The target was a SnoaL-like domain-containing protein from the Fusarium sambucinum species complex.

Target sequence: MSQTTSKAGEFRSLYQKYIESFNTRDFEVMKSFYASPVNVMDKRQEPDDIIAMCKYLLESFPDWKGEVRHIVIEGDYMTVHFKDSGTHQGEFRGYQATGRKVETTEVSLYHVVDGKFAEVWPLVDFDTVVEQIK

Starting minibinder sequence: SASLAELLKDNWYALLPVVLAIVRRVAASDTDDDDAAEREFDRDFRALFGGSLRRVYRHFRREVRERRRARRARRRAR

This is the structural model for those sequences.
Amino acid sequence: MSQTTSKAGEFRSLYQKYIESFNTRDFEVMKSFYASPVNVMDKRQEPDDIIAMCKYLLESFPDWKGEVRHIVIEGDYMTVHFKDSGTHQGEFRGYQATGRKVETTEVSLYHVVDGKFAEVWPLVDFDTVVEQIK
Amino acid sequence: SASLAELLKDNWYALLPVVLAIVRRVAASDTDDDDAAEREFDRDFRALFGGSLRRVYRHFRREVRERRRARRARRRAR
Repeated sequence: MSQTTSKAGEFRSLYQKYIESFNTRDFEVMKSFYASPVNVMDKRQEPDDIIAMCKYLLESFPDWKGEVRHIVIEGDYMTVHFKDSGTHQGEFRGYQATGRKVETTEVSLYHVVDGKFAEVWPLVDFDTVVEQIK
Repeated sequence: SASLAELLKDNWYALLPVVLAIVRRVAASDTDDDDAAEREFDRDFRALFGGSLRRVYRHFRREVRERRRARRARRRAR
């Protein structure tokens, strides 16, 4: 069967459901997309750890959102390019809330195994965020 | 010279795997006493960071509490 076309369509559909769960703050659904355990930046973690980090970020930028720009799929790997944005409404890296809007780039790589994210390398350019709130 | 708190403020995320390991261990503790579990988190976090990184501390202490509540809810549903 058209494995490459079907797989790519499946990964895109999977990701759209995933990012919608983040955008609606449905964390039980969001964590269900991850394997347990899951490797994050080559370290063994659990889906709850990923959610805890999302919640930490949302304390500083409650309206944080990711706009998917490009998805590149090769085999069982998916790279997602985002434009991320938010408003600085809580302490972040020592800087108290400024009310400023921030915008940055994220490139995240996912290894998809049995329909779940088994490995993720989430690379968000937080240095650019810090430059905007200094 | 920069204080330890200031150095960790800029670089605490490099120690995130350690913080998460503490959270996982304390949240999975067999004690039924949630206050004792939170005090264990407090001790281990303070050993690493002293009184610094108050928002990181509050966030992950809350995470311990939430994980333990979720475990109890699953046990009651059985």

All structures and binding outcomes here were computed, and none was tested experimentally.

## Trial 1

The binder received L to F at position 20 (helix 2) and R to W at position 55 (helix 4). L20 had packed against target D49, while R55 had hydrogen-bonded to target Y56, S60 and the E91 backbone and formed salt bridges with E59 and E91.

The variant was predicted to bind worse than the starting design, which remained the current lead. It could not be placed reliably on the target. Tryptophan lacks arginine's charge and flexible reach, a possible cause, although F20 may have contributed.

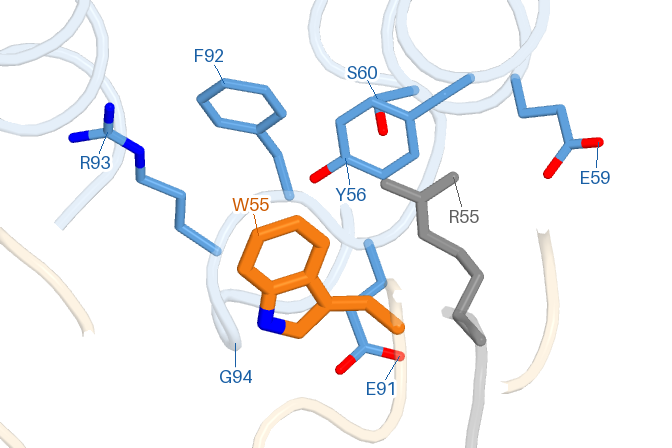
R to W at binder position 55 near target Y56, E59, S60 and E91, with the old side chain gray, the new one orange and target residues blue. Throughout, dashed lines are the polar contacts of just the one model drawn; the text goes by what most predictions agree on, which may be fewer bonds.

## Trial 2

The substitutions were K to R at position 9 (helix 1) and L to T at position 20. K9 had rested against target R93 and G94, and L20 against D49.

Predicted affinity decreased, and neither was kept. The binding mode was uncertain. Since position 9 retained its charge, a poorer fit at position 20 was a reasonable but unproven explanation.

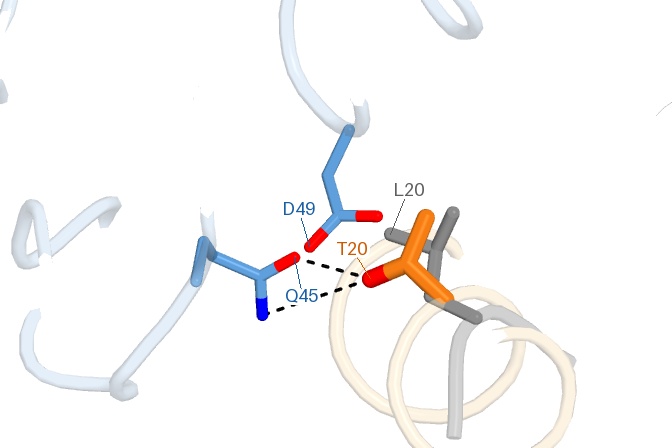
L to T at binder position 20, near target Q45 and D49.

## Trial 3

This trial combined Y to L at position 13 (helix 2) with E to W at position 63 (helix 4). Y13 had touched target R93, and E63 had touched A52.

The variant performed worse than the current lead in the prediction and was dropped. No dependable complex emerged. Either the missing aromatic ring at 13 or the added bulk at 63 could have been responsible.

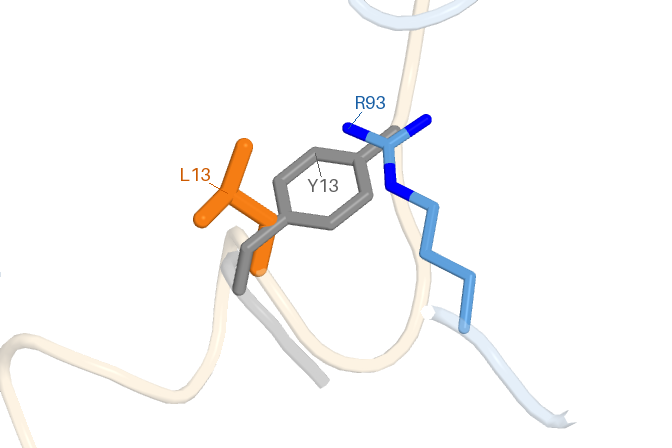
Y to L at binder position 13 near target R93, with the variant overlaid on the earlier pose.

## Trial 4

The binder received D to W at position 10, in a loop, and R to L at position 62 (helix 4). D10 had only grazed target R93, and R62 had formed a salt bridge with target E59.

The computed verdict was a roughly equivalent binder, so the current lead stood. W10 packed against target R93, Y95 and V130, while L62 made no consistent contact. Binder W12 gained target F126, and binder Y13 left R93 for M41 and the P122 backbone. The new packing may have offset the lost salt bridge.

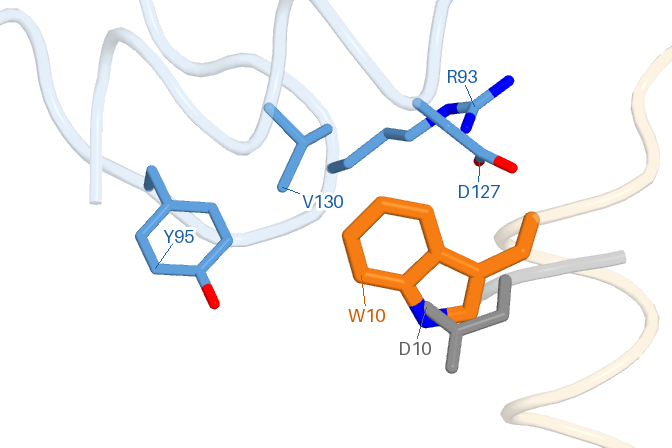
D to W at binder position 10 near target R93, Y95, D127 and V130, with the old binder overlaid on the new pose.

## Trial 5

Helix 4 received V to I at position 56 and H to F at position 59. V56 had packed on target Y56. H59 had lain against target K55 and Y56, hydrogen-bonding to E59 and the A52 backbone.

The pair probably weakened binding, according to the prediction, and was discarded. With no trustworthy pose, the effects of a larger aliphatic side chain at 56 and the ring exchange at 59 could not be separated.

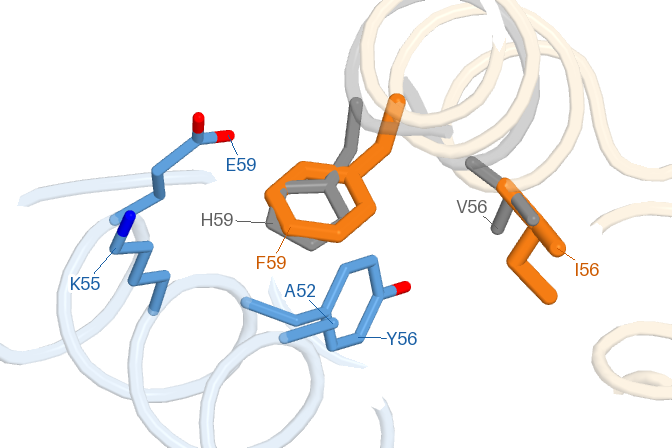
H to F at binder position 59 and V to I at position 56, near target A52, K55, Y56 and E59.

## Trial 6

The substitutions were R to T at position 55 and R to Y at position 67 (helix 4). R55 had engaged target Y56, E59, S60 and E91. R67 had hydrogen-bonded to the target's D48 backbone and formed a salt bridge with D49.

Affinity was expected to fall, and the current lead was retained. The variant had no well-defined placement. Removing positive charges that faced acidic target residues was a plausible cause.

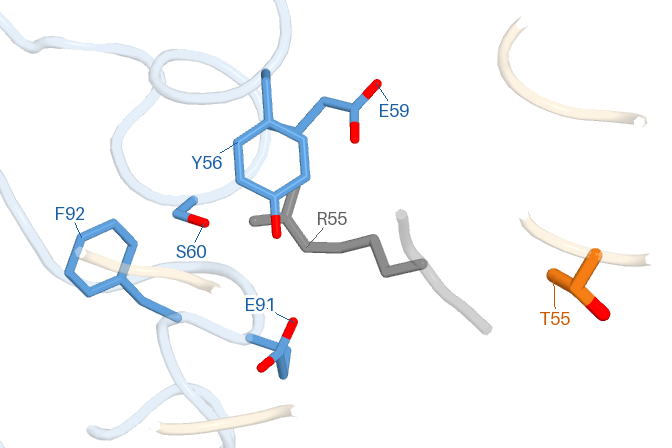
R to T at binder position 55 near target Y56, E59, S60 and E91, with the variant overlaid on the earlier pose.

## Trial 7

This trial paired R to N at position 24 (helix 2) with V to L at position 56. R24 had formed a salt bridge with target D49, and V56 had contacted target Y56.

Modelled binding was poorer than that of the current lead, and both were rejected. The complex was not confidently predicted. Short, neutral asparagine cannot reproduce the salt bridge, though L56 may also have mattered.

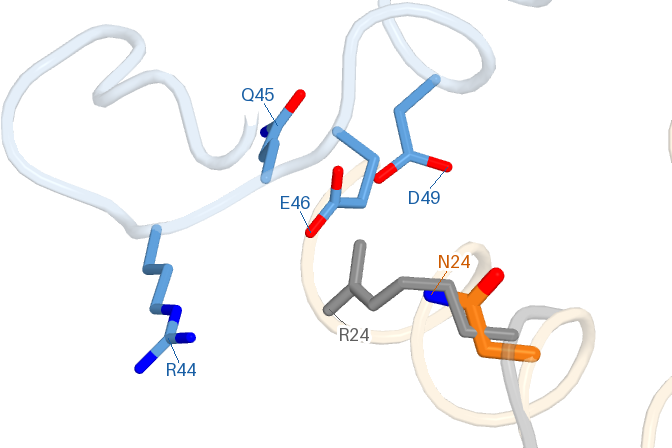
R to N at binder position 24, near target R44, Q45, E46 and D49.

## Trial 8

The binder received W to P at position 12 (helix 2) and H to F at position 59. W12 had packed on target Y56, and H59 had contacted target A52, K55, Y56 and E59.

The predicted verdict was an impaired binder, which was not pursued. Its position on the target was unresolved. Proline offers little packing surface and lacks a backbone NH, so it may have disturbed helix 2, leaving the effect of F59 unknown.

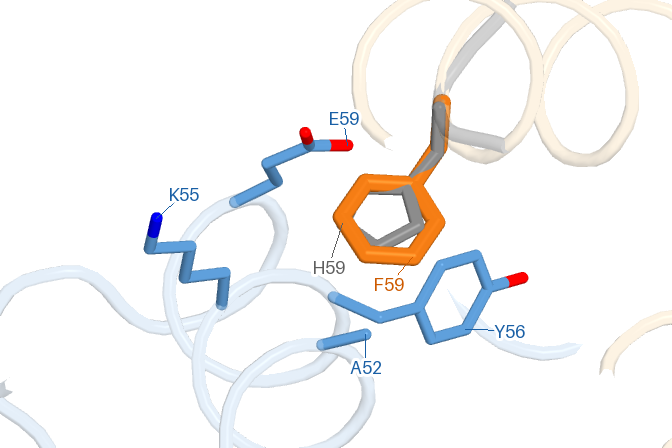
H to F at binder position 59 near target A52, K55, Y56 and E59, with the variant overlaid on the earlier pose.

## Trial 9

The substitutions were L to I at position 16 (helix 2) and R to S at position 67. L16 had packed on target M53, and R67 had engaged target D48 and D49.

The prediction marked this as a probably weaker binder, and the starting design stayed the current lead. No reliable pose was obtained. Serine cannot pair by charge with D49, and beta-branched isoleucine suits helices less well than leucine, so either could have cost binding.

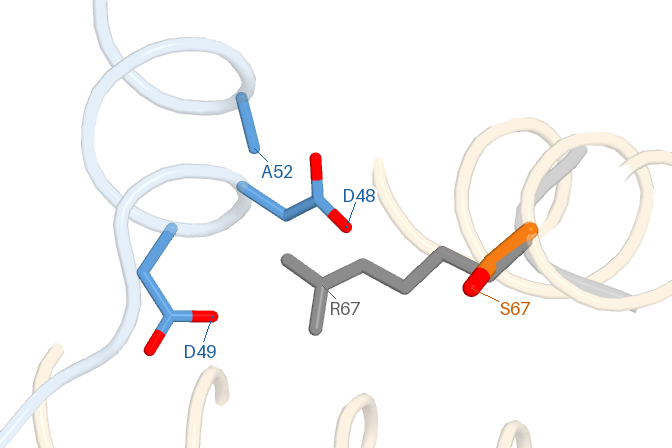
R to S at binder position 67 near target D48, D49 and A52, with the variant overlaid on the earlier pose.

## Trial 10

This trial combined Y to F at position 13 with H to F at position 59. Y13 had touched target R93, and H59 had packed on target K55 and Y56 while hydrogen-bonding to A52 and E59.

Predicted affinity increased, and the variant became the current lead. F13 packed on target F126, and F59 lay across A52, K55, Y56 and E59. Binder L20 gained target M53, while binder R55 lost its salt bridges. Nonpolar packing apparently outweighed the lost polar contacts. F59 had also appeared in trials 5 and 8, so its partner substitution evidently mattered, and neither phenylalanine could be credited alone.

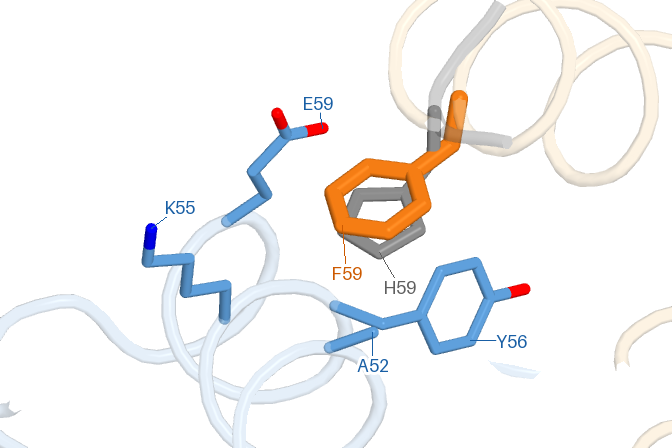
H to F at binder position 59, near target A52, K55, Y56 and E59.

## Trial 11

The current lead received R to L at position 24 and R to Q at position 67. Both arginines had formed salt bridges with target D49, and R67 had also contacted D48.

The variant performed far worse than the current lead in the prediction and was set aside. It lacked a credible binding mode, probably because neither neutral replacement could balance the charge of D49.

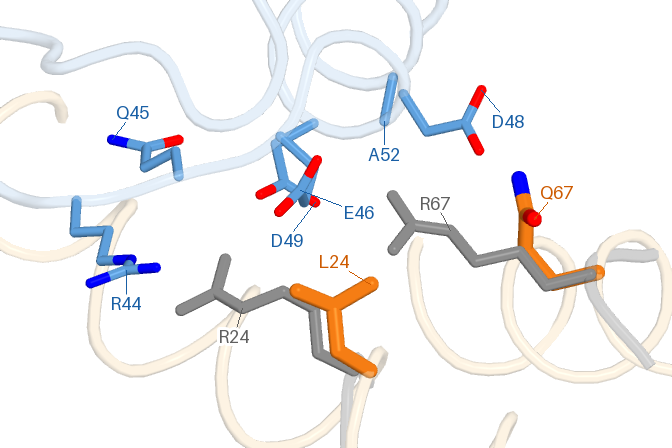
R to L at binder position 24 and R to Q at position 67, near target Q45, E46, D48 and D49.

## Trial 12

The substitutions were R to N at position 24 and R to N at position 55. R24 had paired with target D49, and R55 had hydrogen-bonded to target Y56, S60 and the E91 backbone.

The computed verdict was a severely impaired binder, and the current lead was unchanged. The variant could not be positioned with confidence. Asparagine can form hydrogen bonds, but probably lacked the reach or charge needed at one or both sites.

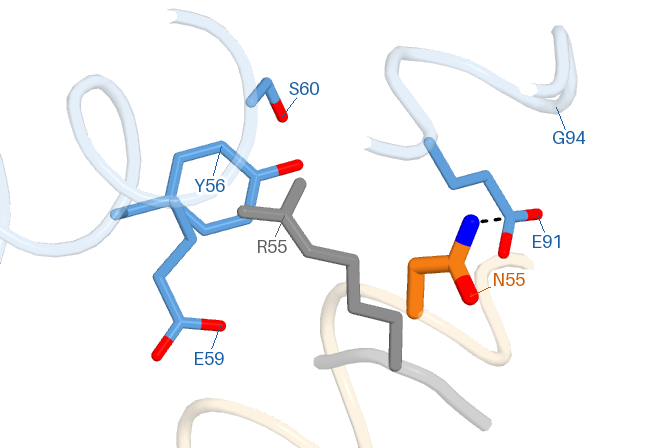
R to N at binder position 55, near target Y56, E59, S60 and E91.

## Trial 13

This trial paired R to K at position 24 with R to G at position 67. R24 had contacted target D49, and R67 both D48 and D49.

Binding was predicted to be much weaker, so neither was carried forward. No convincing complex formed in the model. Keeping a positive charge at 24 was not enough in this pairing. Glycine removed the side chain at 67 and may have loosened helix 4, or lysine may have been a poor substitute for arginine.

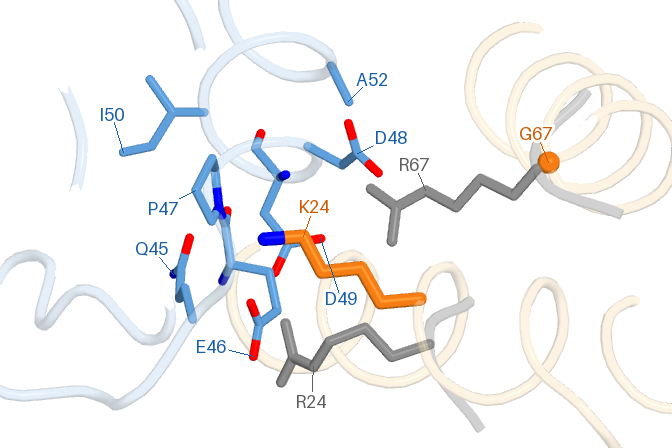
R to K at binder position 24 and R to G at position 67 near target E46, D48 and D49, with the variant overlaid on the earlier pose.

## Trial 14

The binder received P to A at position 17 (helix 2) and V to D at position 56. P17 had packed on target K43, and V56 on target Y56.

Expected affinity rose, and this variant became the current lead. A17 touched target K43 and Q45, with a backbone hydrogen bond to Q45. D56 hydrogen-bonded to target Y56, which binder R55 no longer contacted. Binder F13 gained target V124, and binder V18 gained K43. Alanine may have regularized helix 2, and aspartate offered the tyrosine hydroxyl a partner that valine, isoleucine and leucine could not. The gain came despite like charges lying close together: binder D56 near target E91, and binder D10 near target D127.

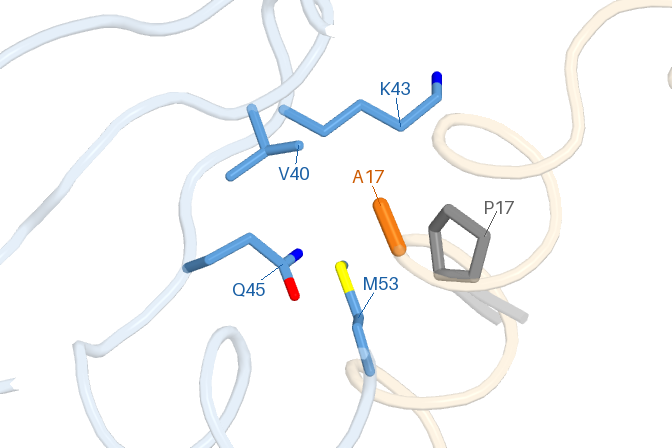
P to A at binder position 17, near target V40, K43, Q45 and M53.

## Trial 15

Helix 2 received W to L at position 12 and L to F at position 16. In the current lead, W12 had packed on target Y56, L57, F92 and F126, and L16 on target M53 and Y56.

The variant outperformed the current lead in the prediction and replaced it. L12 retained target Y56 and F126, and F16 retained M53 and Y56. Binder F13 left target V124 and gained V40, M41 and M53. The A17 hydrogen bond disappeared, as did the close approach of binder D10 to target D127. Shifting aromatic bulk one turn along the helix may have seated it better on this hydrophobic patch.

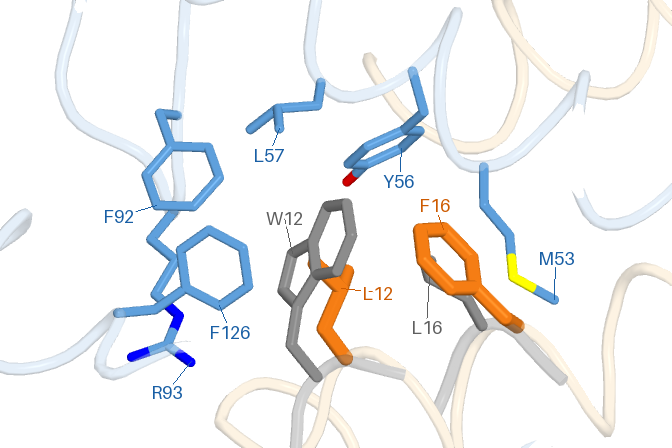
W to L at binder position 12 and L to F at position 16, near target M53, Y56, L57, F92 and F126.

## Trial 16

The substitutions were R to H at position 55 and F to K at position 59. R55 had hydrogen-bonded to target Y56, S60 and E91, and F59 had covered target A52, K55, Y56 and E59.

The predicted verdict was a greatly impaired binder, and both were rejected. Its pose was indeterminate. Histidine may have been too short at 55, while lysine at 59 removed a packing ring and could have placed a positive charge beside target K55.

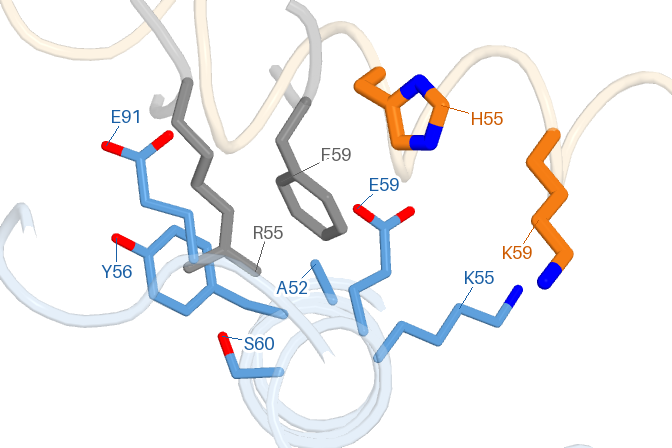
R to H at binder position 55 and F to K at position 59 near target K55, Y56, E59 and E91, with the variant overlaid on the earlier pose.

## Final design and target preferences

The best design came from trial 15 and carried the substitutions from trials 10, 14 and 15. It had a confidently modelled interface and was predicted to bind far better than the starting design.

Final sequence: SASLAELLKDNLFALFAVVLAIVRRVAASDTDDDDAAEREFDRDFRALFGGSLRRDYRFFRREVRERRRARRARRRAR

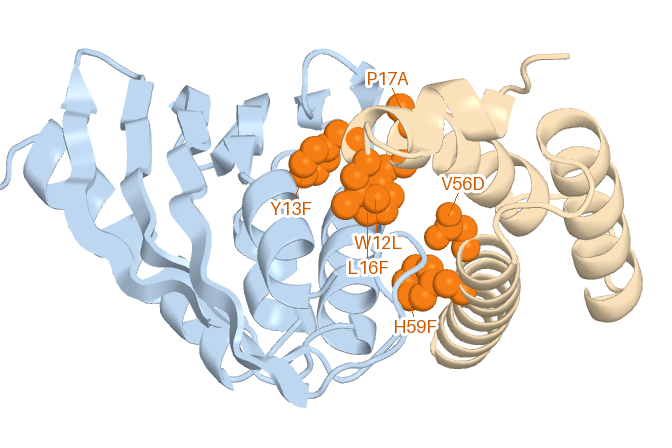
The whole final complex, with the target pale blue, the binder pale orange and side chains that differ from the start as orange spheres.

The predictions favored a nonpolar face on binder helix 2. Leucine at 12 and phenylalanines at 13 and 16 covered target V40, M41, M53, Y56, P122 and F126, with alanine at 17 against K43 and leucine at 20 against D49 and M53. Target Y56 was central, also receiving packing from binder F59 and F60 and a hydrogen bond from binder D56.

Around this core, the predictions favored arginine at binder positions 24 and 67, paired with target D49, and at 55, hydrogen-bonded to target Y56, S60 and the E91 backbone. The salt bridge from binder R62 to target E59 appeared more negotiable.

Every variant that replaced binder L20, R24, R55 or R67 was predicted to bind worse. So were those with proline at 12, leucine at 13, isoleucine at 16, a larger aliphatic residue at 56, lysine at 59 or tryptophan at 63. Because substitutions were always made in pairs, the predictions argued against these combinations more firmly than against any single residue.